# Fitting a nanobody to a YybH family protein

How can a binder cover greasy aromatic side chains while also satisfying the charges and backbone groups beside them? This site on a bacterial YybH family protein poses that problem, mixing tryptophans, tyrosines and aliphatic residues with several acids and an arginine.

Target sequence: MDSIDTLADAYALAVYEKDEAAFLSLYDMDVLVFDAWGPWSYEGRDAWAAMVRDWFASLGEERVKVTFTPEKSLVGDDWAVWCATTRYAAVAPSGEELRALENRTSWSLRRRDGRWRIVHEHSSGPADFETLKVTLHRP

Starting nanobody: QVQLQESGGGLVQPGGSLRLSCAASGSSISYSIVGWYRQAPGKQRELVAAILGEVITNYADSVKGRFTISRDNAKNTVYLQMNSLKPEDTAVYYCTAIMPYTFKKYWGQGTQVTVSS

Structure prediction before any mutation:
């Protein structure tokens, strides 16, 4: 991707279309993912691909509409940090929104051959110390 | 899509034990929260037990110390070991899987557990 905003748009489009190849092309081969869900980490694009494939397959007829609200970025010549609030909304084939949640996303990015790729992704919601419940809506 | 199939229900005397199994097909449930709900006649469906990963568990107060949830990701299967069964445990037990990101929830068809003298 030749801009970071274009990368976020490509992420949202690939998720909506359930396009595994397009989605995984946004990630570096050696990416480290600390996802909000599931295992402690995904090390390498192949491990992340296994999760993504299962996720997209599990959606049935639903699609996921992803909306980023940018919070902060720090951009150098060939590296960047980009942070956003991310909204994931399940939509029915009719277009009706069924469910939604929000988390916080941080990307560490490298630019190579004119393309930005995700080398590290961290997503989370804050967890309550006593209940261990995660907040999934930005206050 | 995920399909969930429960087995292991039946009739048991008070104090007895049962082990429920839930086999998933269609997609892996390795990346999901899996659990068991139950519904007695005329009552609302209630959470019994849930597991995230292999160690993070949550139990209803009414079953703590008696029931144990576990999973075997290689077999794409979740289990509920039910010990010291009481008549109030009588219900249809449903396996669930909650997928990441938008929390799409899949349900099995249920298995009857009946605890009576």
């Amino acid at each position: 991707m030749d801009s970071i905003d274009t990368l976020a748009d490509a992420y949202a489009l690939a998720v909506y279309e359930k396009d595994e190849a397009a989605f995984l092309s946004l990630y570096d081969m050696d990416v480290l993912v600390f996802d909000a869900w599931g295992p402690w980490s995904y090390e390498g694009r192949d491990a992340w691909a296994a999760m993504v494939r299962d996720w997209f397959a599990s959606l049935g007829e639903e699609r996921v509409k992803v909306t980023f609200t940018p919070e902060k970025s720090l951009v150098g010549d060939d590296w960047a940090v980009w942070c956003a609030t991310t909204r994931y909304a399940a939509v029915a084939p009719s277009g009706e929104e069924l469910r939604a949640l929000e988390n916080r996303t941080s990307w560490s990015l490298r630019r190579r051959d004119g393309r930005w790729r995700i080398v590290h992704e961290h997503s989370s919601g804050p967890a309550d110390f006593e209940t261990l419940k995660v907040t999934l809506h930005r206050p | 899509q995920v399909q969930l199939q429960e087995s292991g229900g039946g009739l048991v005397q008070p104090g007895g034990s049962l082990r429920l199994s839930c086999a998933a097909s269609g997609s892996s449930i390795s990346y999901s929260i899996v659990g068991w709900y139950r519904q007695a006649p005329g009552k609302q469906r209630e959470l019994v037990a849930a597991i995230l990963g292999e160690v993070i568990t949550n139990y209803a107060d009414s079953v703590k110390g008696r029931f144990t949830i576990s999973r075997d990701n290689a077999k794409n299967t979740v289990y509920l070991q039910m010990n010291s069964l009481k008549p109030e445990d009588t219900a249809v037990y449903y396996c669930t899987a909650i997928m990441p990101y938008t929390f799409k929830k899949y349900w099995g068809q249920g298995t009857q557990v009946t605890v009576s003298s």

All structures and binding effects described here are predicted by computation, and none was measured in a laboratory. Residues are numbered sequentially along each chain, without an antibody numbering scheme. Every substitution is in the binder, and each candidate is compared with its parent, the best design up to that point.

## M99W

Q: Binder M99, in CDR3, rests against target S58. Does M99W hurt or help predicted binding?

A: It helps greatly, and this candidate becomes the parent. W99 still lies against S58, while binder Q1 loses its contacts with target A57 and G60. The larger, stiffer ring may brace the loop, though the contacts alone do not explain the gain.

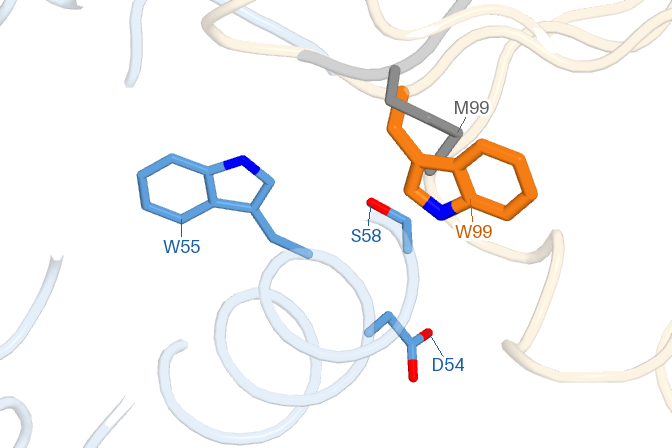
M99W is shown with the old side chain in gray, the new one in orange and target D54, W55 and S58 in blue. Each close-up shows one of several predicted models, with close polar atoms joined by dashes; the text goes by what most predictions agree on, which may be fewer bonds.

## F103G

Q: Binder F103, in CDR3, contacts target W37, L101 and L136. What does F103G do to predicted binding?

A: It weakens binding sharply, so the parent stays. G103 only grazes target R99, and binder S27 loses contacts with target D54 and S58, although Q1 regains its own. Removing the ring probably uncovers a hydrophobic patch and loosens the loop.

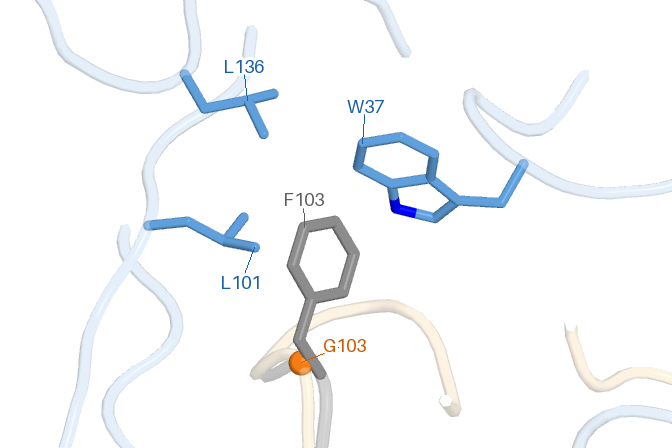
F103G is shown with target W37, L101 and L136.

## T102S

Q: Binder T102, in CDR3, sits against target strand residues V64, Y88, A89 and A90, and its backbone hydrogen-bonds to target R99. How would you rate T102S: helps, hurts or neutral?

A: It is predicted to hurt and is not kept. The backbone bond survives, but the strand packing disappears, as does binder F103's contact with target L136. Serine lacks threonine's methyl group, which likely fills a small nonpolar space here.

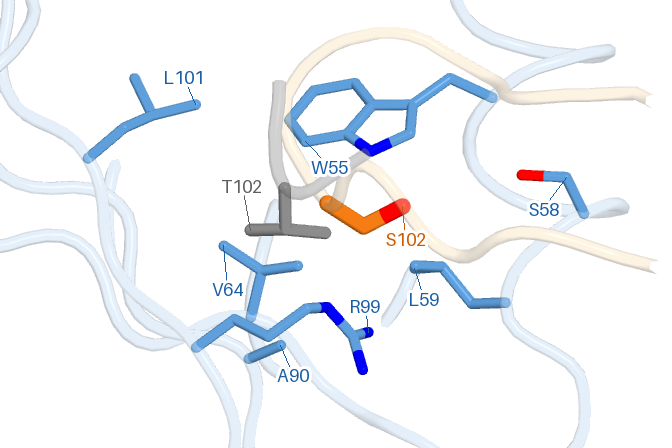
T102S is shown with target residues including V64, A90 and R99.

## S27T + Y106F

Q: Binder S27, in CDR1, hydrogen-bonds to the backbone of target D54 and touches A57 and S58. Binder Y106, in CDR3, hydrogen-bonds to the S58 backbone. Does S27T + Y106F hurt or help?

A: It hurts predicted binding, and the parent stays. T27 keeps serine's contacts, whereas F106, lacking a hydroxyl, merely brushes S58. Binder K104 gains a bond to the backbone of target L59. The lost tyrosine bond is a plausible cause, but neither substitution is tested alone.

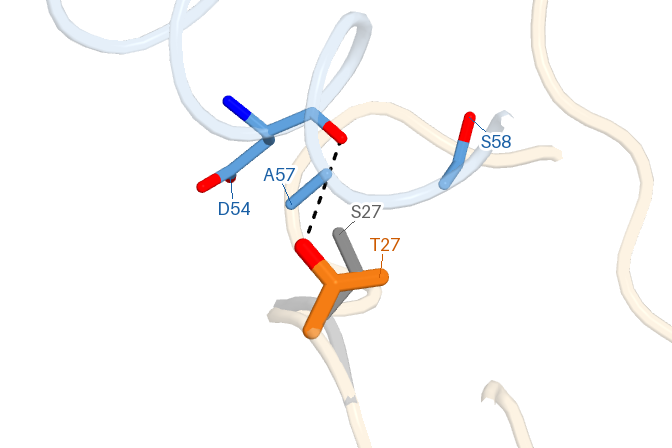
S27T is shown with target D54, A57 and S58.

## K105E

Q: Binder K105, in CDR3, has no lasting contact with the target. What does K105E do to binding?

A: Nothing notable: predicted binding holds steady, and the parent keeps lysine. E105 also finds no steady partner, which probably explains why reversing the charge matters so little.

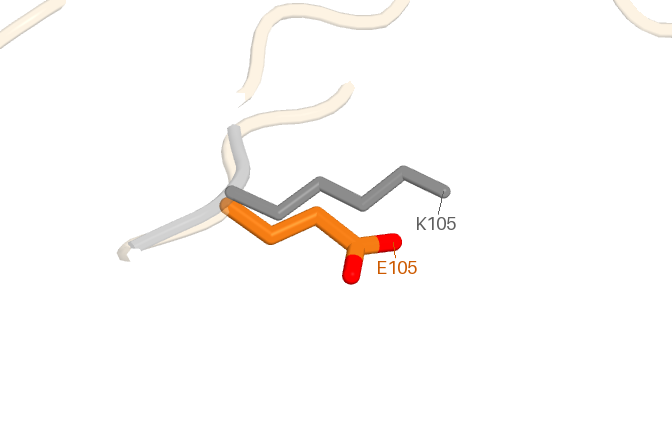
K105E is shown with no target residue near enough to draw.

## L52M + F103Y

Q: Binder L52, in CDR2, makes no steady contact, while F103 lies against target W37, L101 and L136. Is L52M + F103Y helpful, harmful or neutral?

A: It is predicted to help, and both substitutions enter the parent. M52 lightly touches target G38, Y103 retains only the W37 contact, and binder K104 comes near the like-charged target R99. These contacts do not explain the improvement, and the credit cannot be assigned to either substitution.

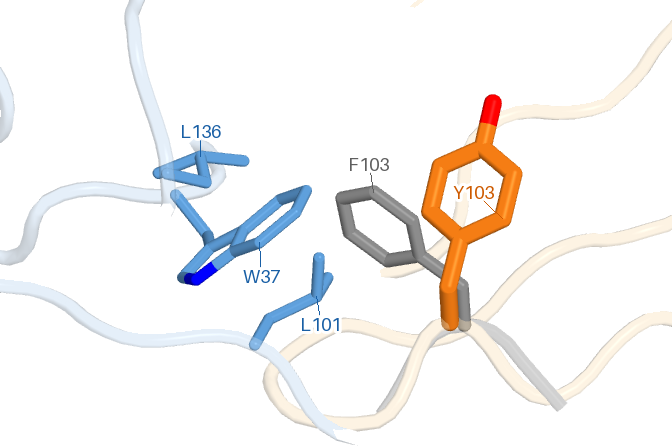
F103Y is shown with target W37, L101 and L136.

## T102W

Q: Binder T102 fits against target V64, Y88, A89 and A90, with a backbone bond to target R99. Does T102W hurt or help predicted binding?

A: It hurts badly and is dropped. The complex cannot be modelled with confidence, so the new contacts are unknown. Tryptophan is probably too bulky, and together with the serine result this suggests a space of about threonine's size.

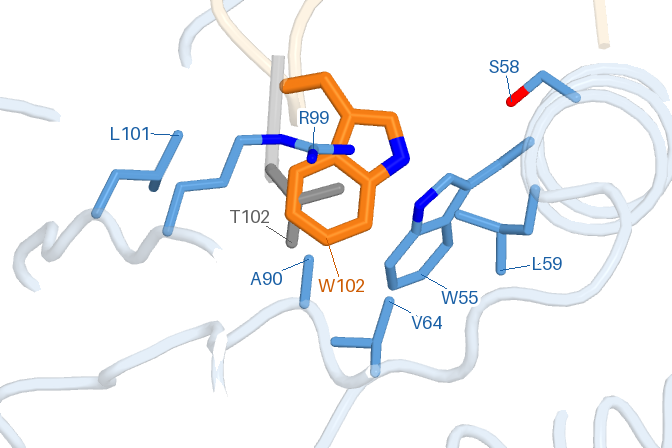
T102W is shown with target residues including L59, V64, A90 and R99.

## M52S

Q: Binder M52 only skims target G38. What does M52S do to binding?

A: Predicted binding hardly changes, and the parent keeps methionine. S52 has no steady contact, while binder K104 picks up one with target L59. Position 52 appears tolerant, which hints, without proving, that F103Y mattered more in the earlier pair.

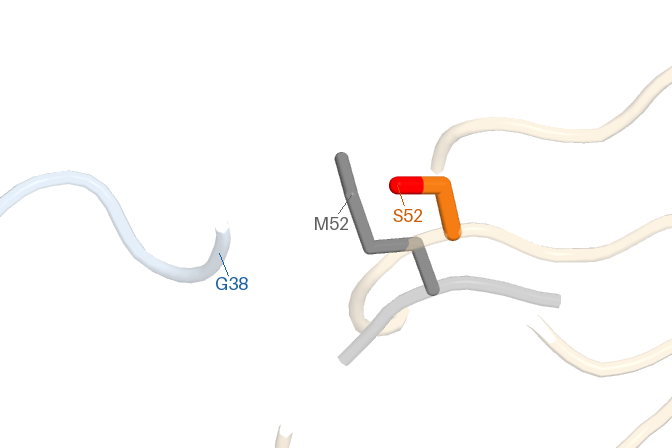
M52S is shown with target G38.

## Y106E

Q: Binder Y106 hydrogen-bonds to the backbone of target S58. How would you rate Y106E: helps, hurts or neutral?

A: It hurts computed binding and is discarded. E106 loses touch with the target, and binder V2 and S27 lose contacts on the target helix. New contacts from binder Y103 to target L101, and from binder K104 to the backbone of target S58 and L59, do not compensate. Like phenylalanine, glutamate lacks tyrosine's hydrogen-bond donor, and its charge may also suit this acidic site poorly.

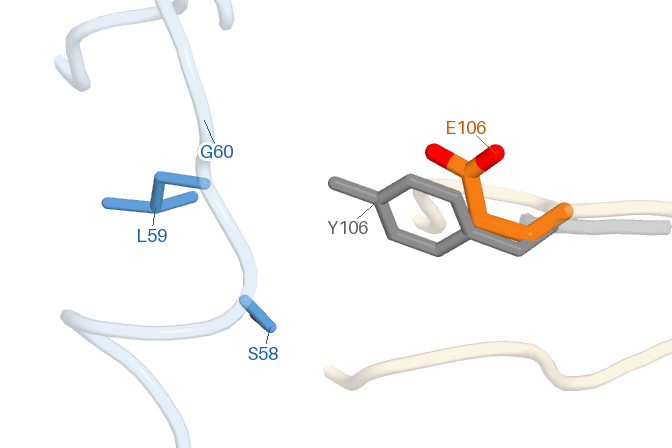
Y106E is shown with target S58, L59 and G60.

## Y103I

Q: Binder Y103 leans on target W37. Does Y103I hurt or help predicted binding?

A: It hurts severely, so tyrosine stays. No reliable bound arrangement emerges. With glycine also faring poorly, the position seems to need a flat aromatic ring against W37, which branched isoleucine cannot supply despite being hydrophobic.

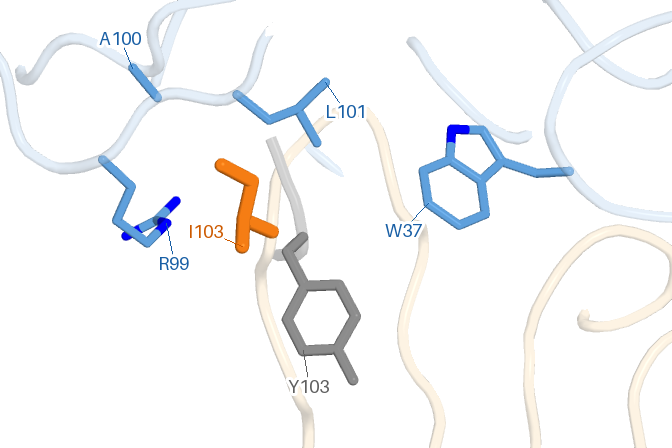
Y103I is shown with target W37, R99, A100 and L101.

## I33A

Q: Binder I33, in CDR1, has no persistent target contact. What does I33A do to binding?

A: It strengthens predicted binding, and this candidate becomes the parent. A33 has no steady contact either, so the interface offers no direct explanation. A smaller side chain might let the binder's own loops settle more favorably.

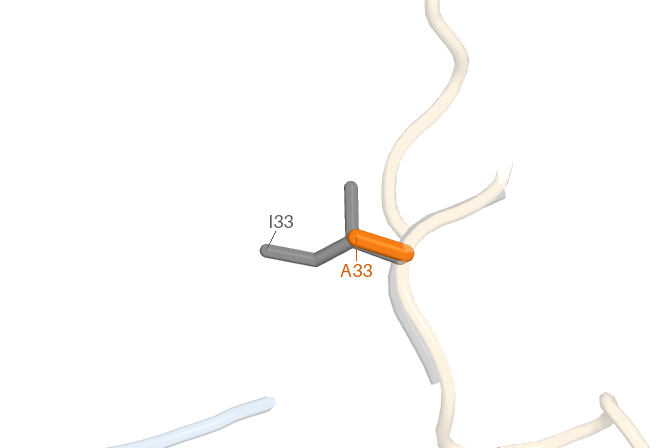
I33A is shown with no target residue close enough to include.

## W99M

Q: Binder W99 lies against target S58. Is W99M, which restores the starting residue, helpful, harmful or neutral?

A: It is predicted to be harmful, and tryptophan stays. M99 still touches S58, and binder Q1 returns to target A57 and G60. Binder S27 loses contacts with target D54 and S58, while binder P100 trades its backbone bond to target W55 for packing. Both directions of this swap favor tryptophan, perhaps because it positions other binder residues.

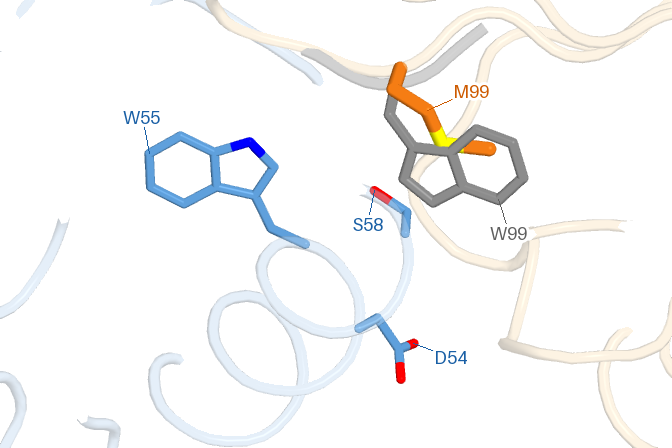
W99M is shown with target D54, W55 and S58.

## Y101S

Q: Binder Y101, in CDR3, hydrogen-bonds to target D35 and lies among D35, W37, M51, W55 and Y88. Does Y101S hurt or help?

A: It hurts predicted binding greatly and is rejected. The binder can no longer be placed with confidence. Serine keeps a hydroxyl but is probably too short to reach D35 or fill the largely aromatic pocket.

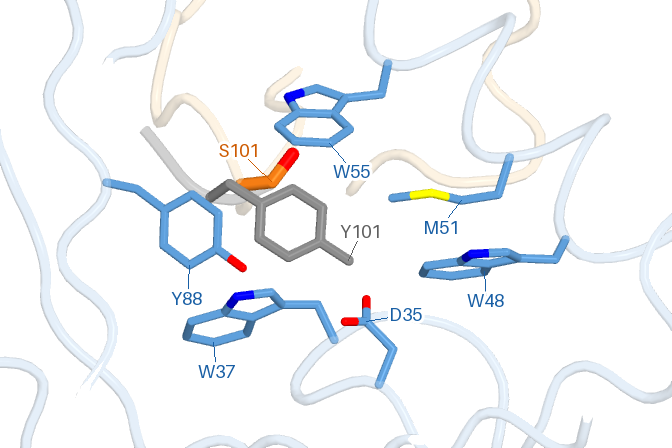
Y101S is shown with target D35, W37, W48, M51, W55 and Y88.

## S28F

Q: Binder S28, in CDR1, hydrogen-bonds to target D54. What does S28F do to predicted binding?

A: It weakens binding drastically, and the parent stays. The modelled complex is too uncertain to read contacts from. Phenylalanine cannot make serine's hydrogen bond, and its ring may crowd the target helix.

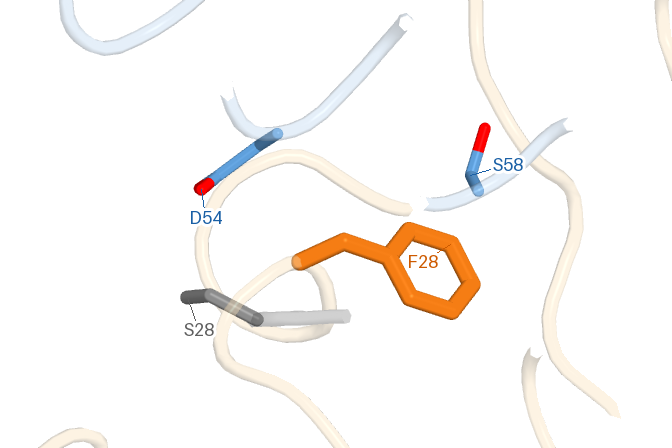
S28F is laid onto the parent's pose beside target D54 and S58.

## Y31R + Y101N

Q: Binder Y31, in CDR1, covers target Y42, A50, M51 and D54. Binder Y101 bonds to target D35 and contacts W37, M51, W55 and Y88. How would you rate Y31R + Y101N: helps, hurts or neutral?

A: It is predicted to hurt a great deal, and neither substitution is kept. No trustworthy pose results. Replacing two rings with polar side chains probably sacrifices much of the packing, though each substitution's share is unknown.

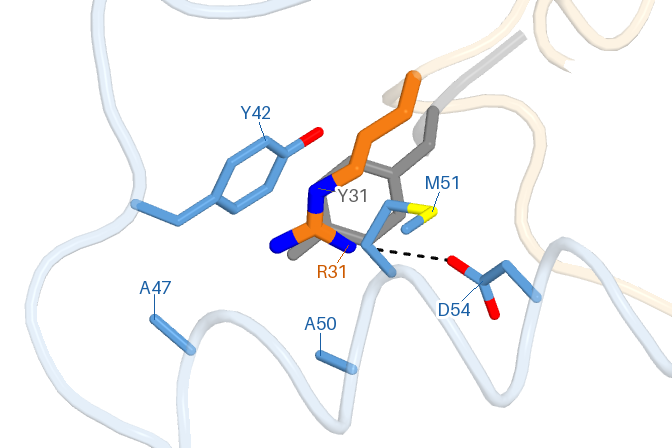
Y31R is shown with target Y42, A47, A50, M51 and D54.

## S27D + S30T

Q: In CDR1, binder S27 bonds to the backbone of target D54 and touches A57 and S58, while binder S30 just reaches D54. Does S27D + S30T hurt or help?

A: It hurts predicted binding, so the parent stays. D27 touches A57 and bonds to the S58 backbone, but brings its negative charge near D54, and T30 has no steady contact. Binder Q1 gains a backbone bond to target A57, while binder V2, S28 and P100 lose interactions with target S58, D54 and W55, respectively. Charge repulsion is a likely contributor, although S30T could also play a part.

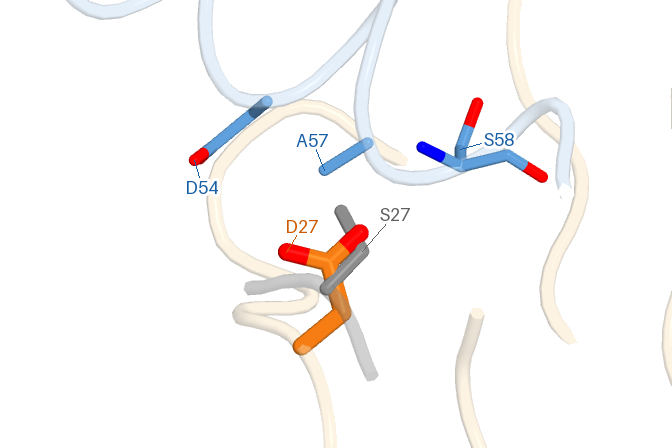
S27D is shown with target D54, A57 and S58.

## P100M + Y101I

Q: Binder P100 rests on target W37 and bonds through its backbone to W55, while binder Y101 occupies the pocket beside target D35. What does P100M + Y101I do to predicted binding?

A: It weakens binding greatly and is not carried forward. No dependable binding geometry is found. Losing proline may relax the loop, and isoleucine offers neither ring nor hydroxyl, but the two effects cannot be separated.

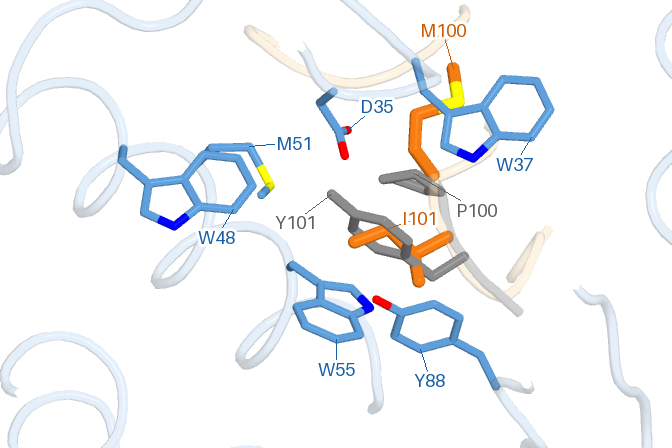
P100M + Y101I is shown with target D35, W37, W48, M51, W55 and Y88.

## I33A + L52M + M99W + F103Y

The best design overall carries these four substitutions. It is predicted to bind far better than the starting nanobody, and its interface is modelled with confidence.

Final sequence: QVQLQESGGGLVQPGGSLRLSCAASGSSISYSAVGWYRQAPGKQRELVAAIMGEVITNYADSVKGRFTISRDNAKNTVYLQMNSLKPEDTAVYYCTAIWPYTYKKYWGQGTQVTVSS

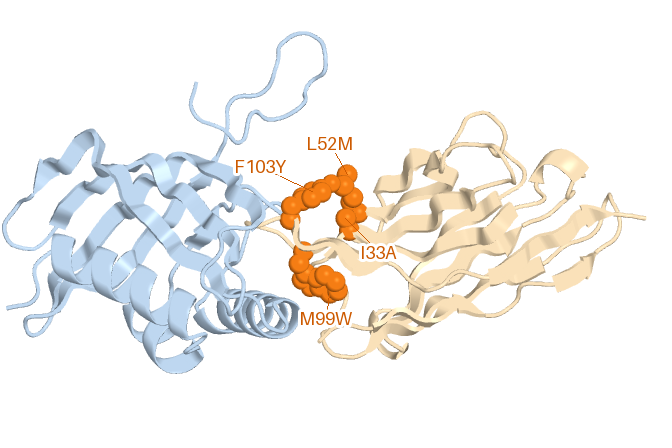
The whole final complex shows the target in pale blue, the binder in pale orange and the side chains that differ from the start as orange spheres.

## What this target wants from a binder

The predictions favor a closely fitted CDR3. Binder Y101 supplies a ring for the target's aromatic pocket and a hydroxyl for target D35. Beside it, P100 and an aromatic residue at 103 cover target W37, while position 102 suits a small, branched threonine against the target strands. Tryptophan is preferred to methionine at binder position 99, and tyrosine at 106 offers a hydrogen bond to the backbone of target S58.

In CDR1, the favored design has small, neutral hydrogen-bonding residues at 27 and 28 facing target D54, and a tyrosine at 31 lying on the helix. Alanine is preferred to isoleucine at 33 despite making no steady contact. Binder positions 52 and 105 appear tolerant.

The predictions argue against removing the ring at binder position 101 or 103, shrinking or greatly enlarging 102, and placing a bulky ring at 28. They also disfavor an acid at 106 and, less certainly, at 27, where the target already presents a negative charge.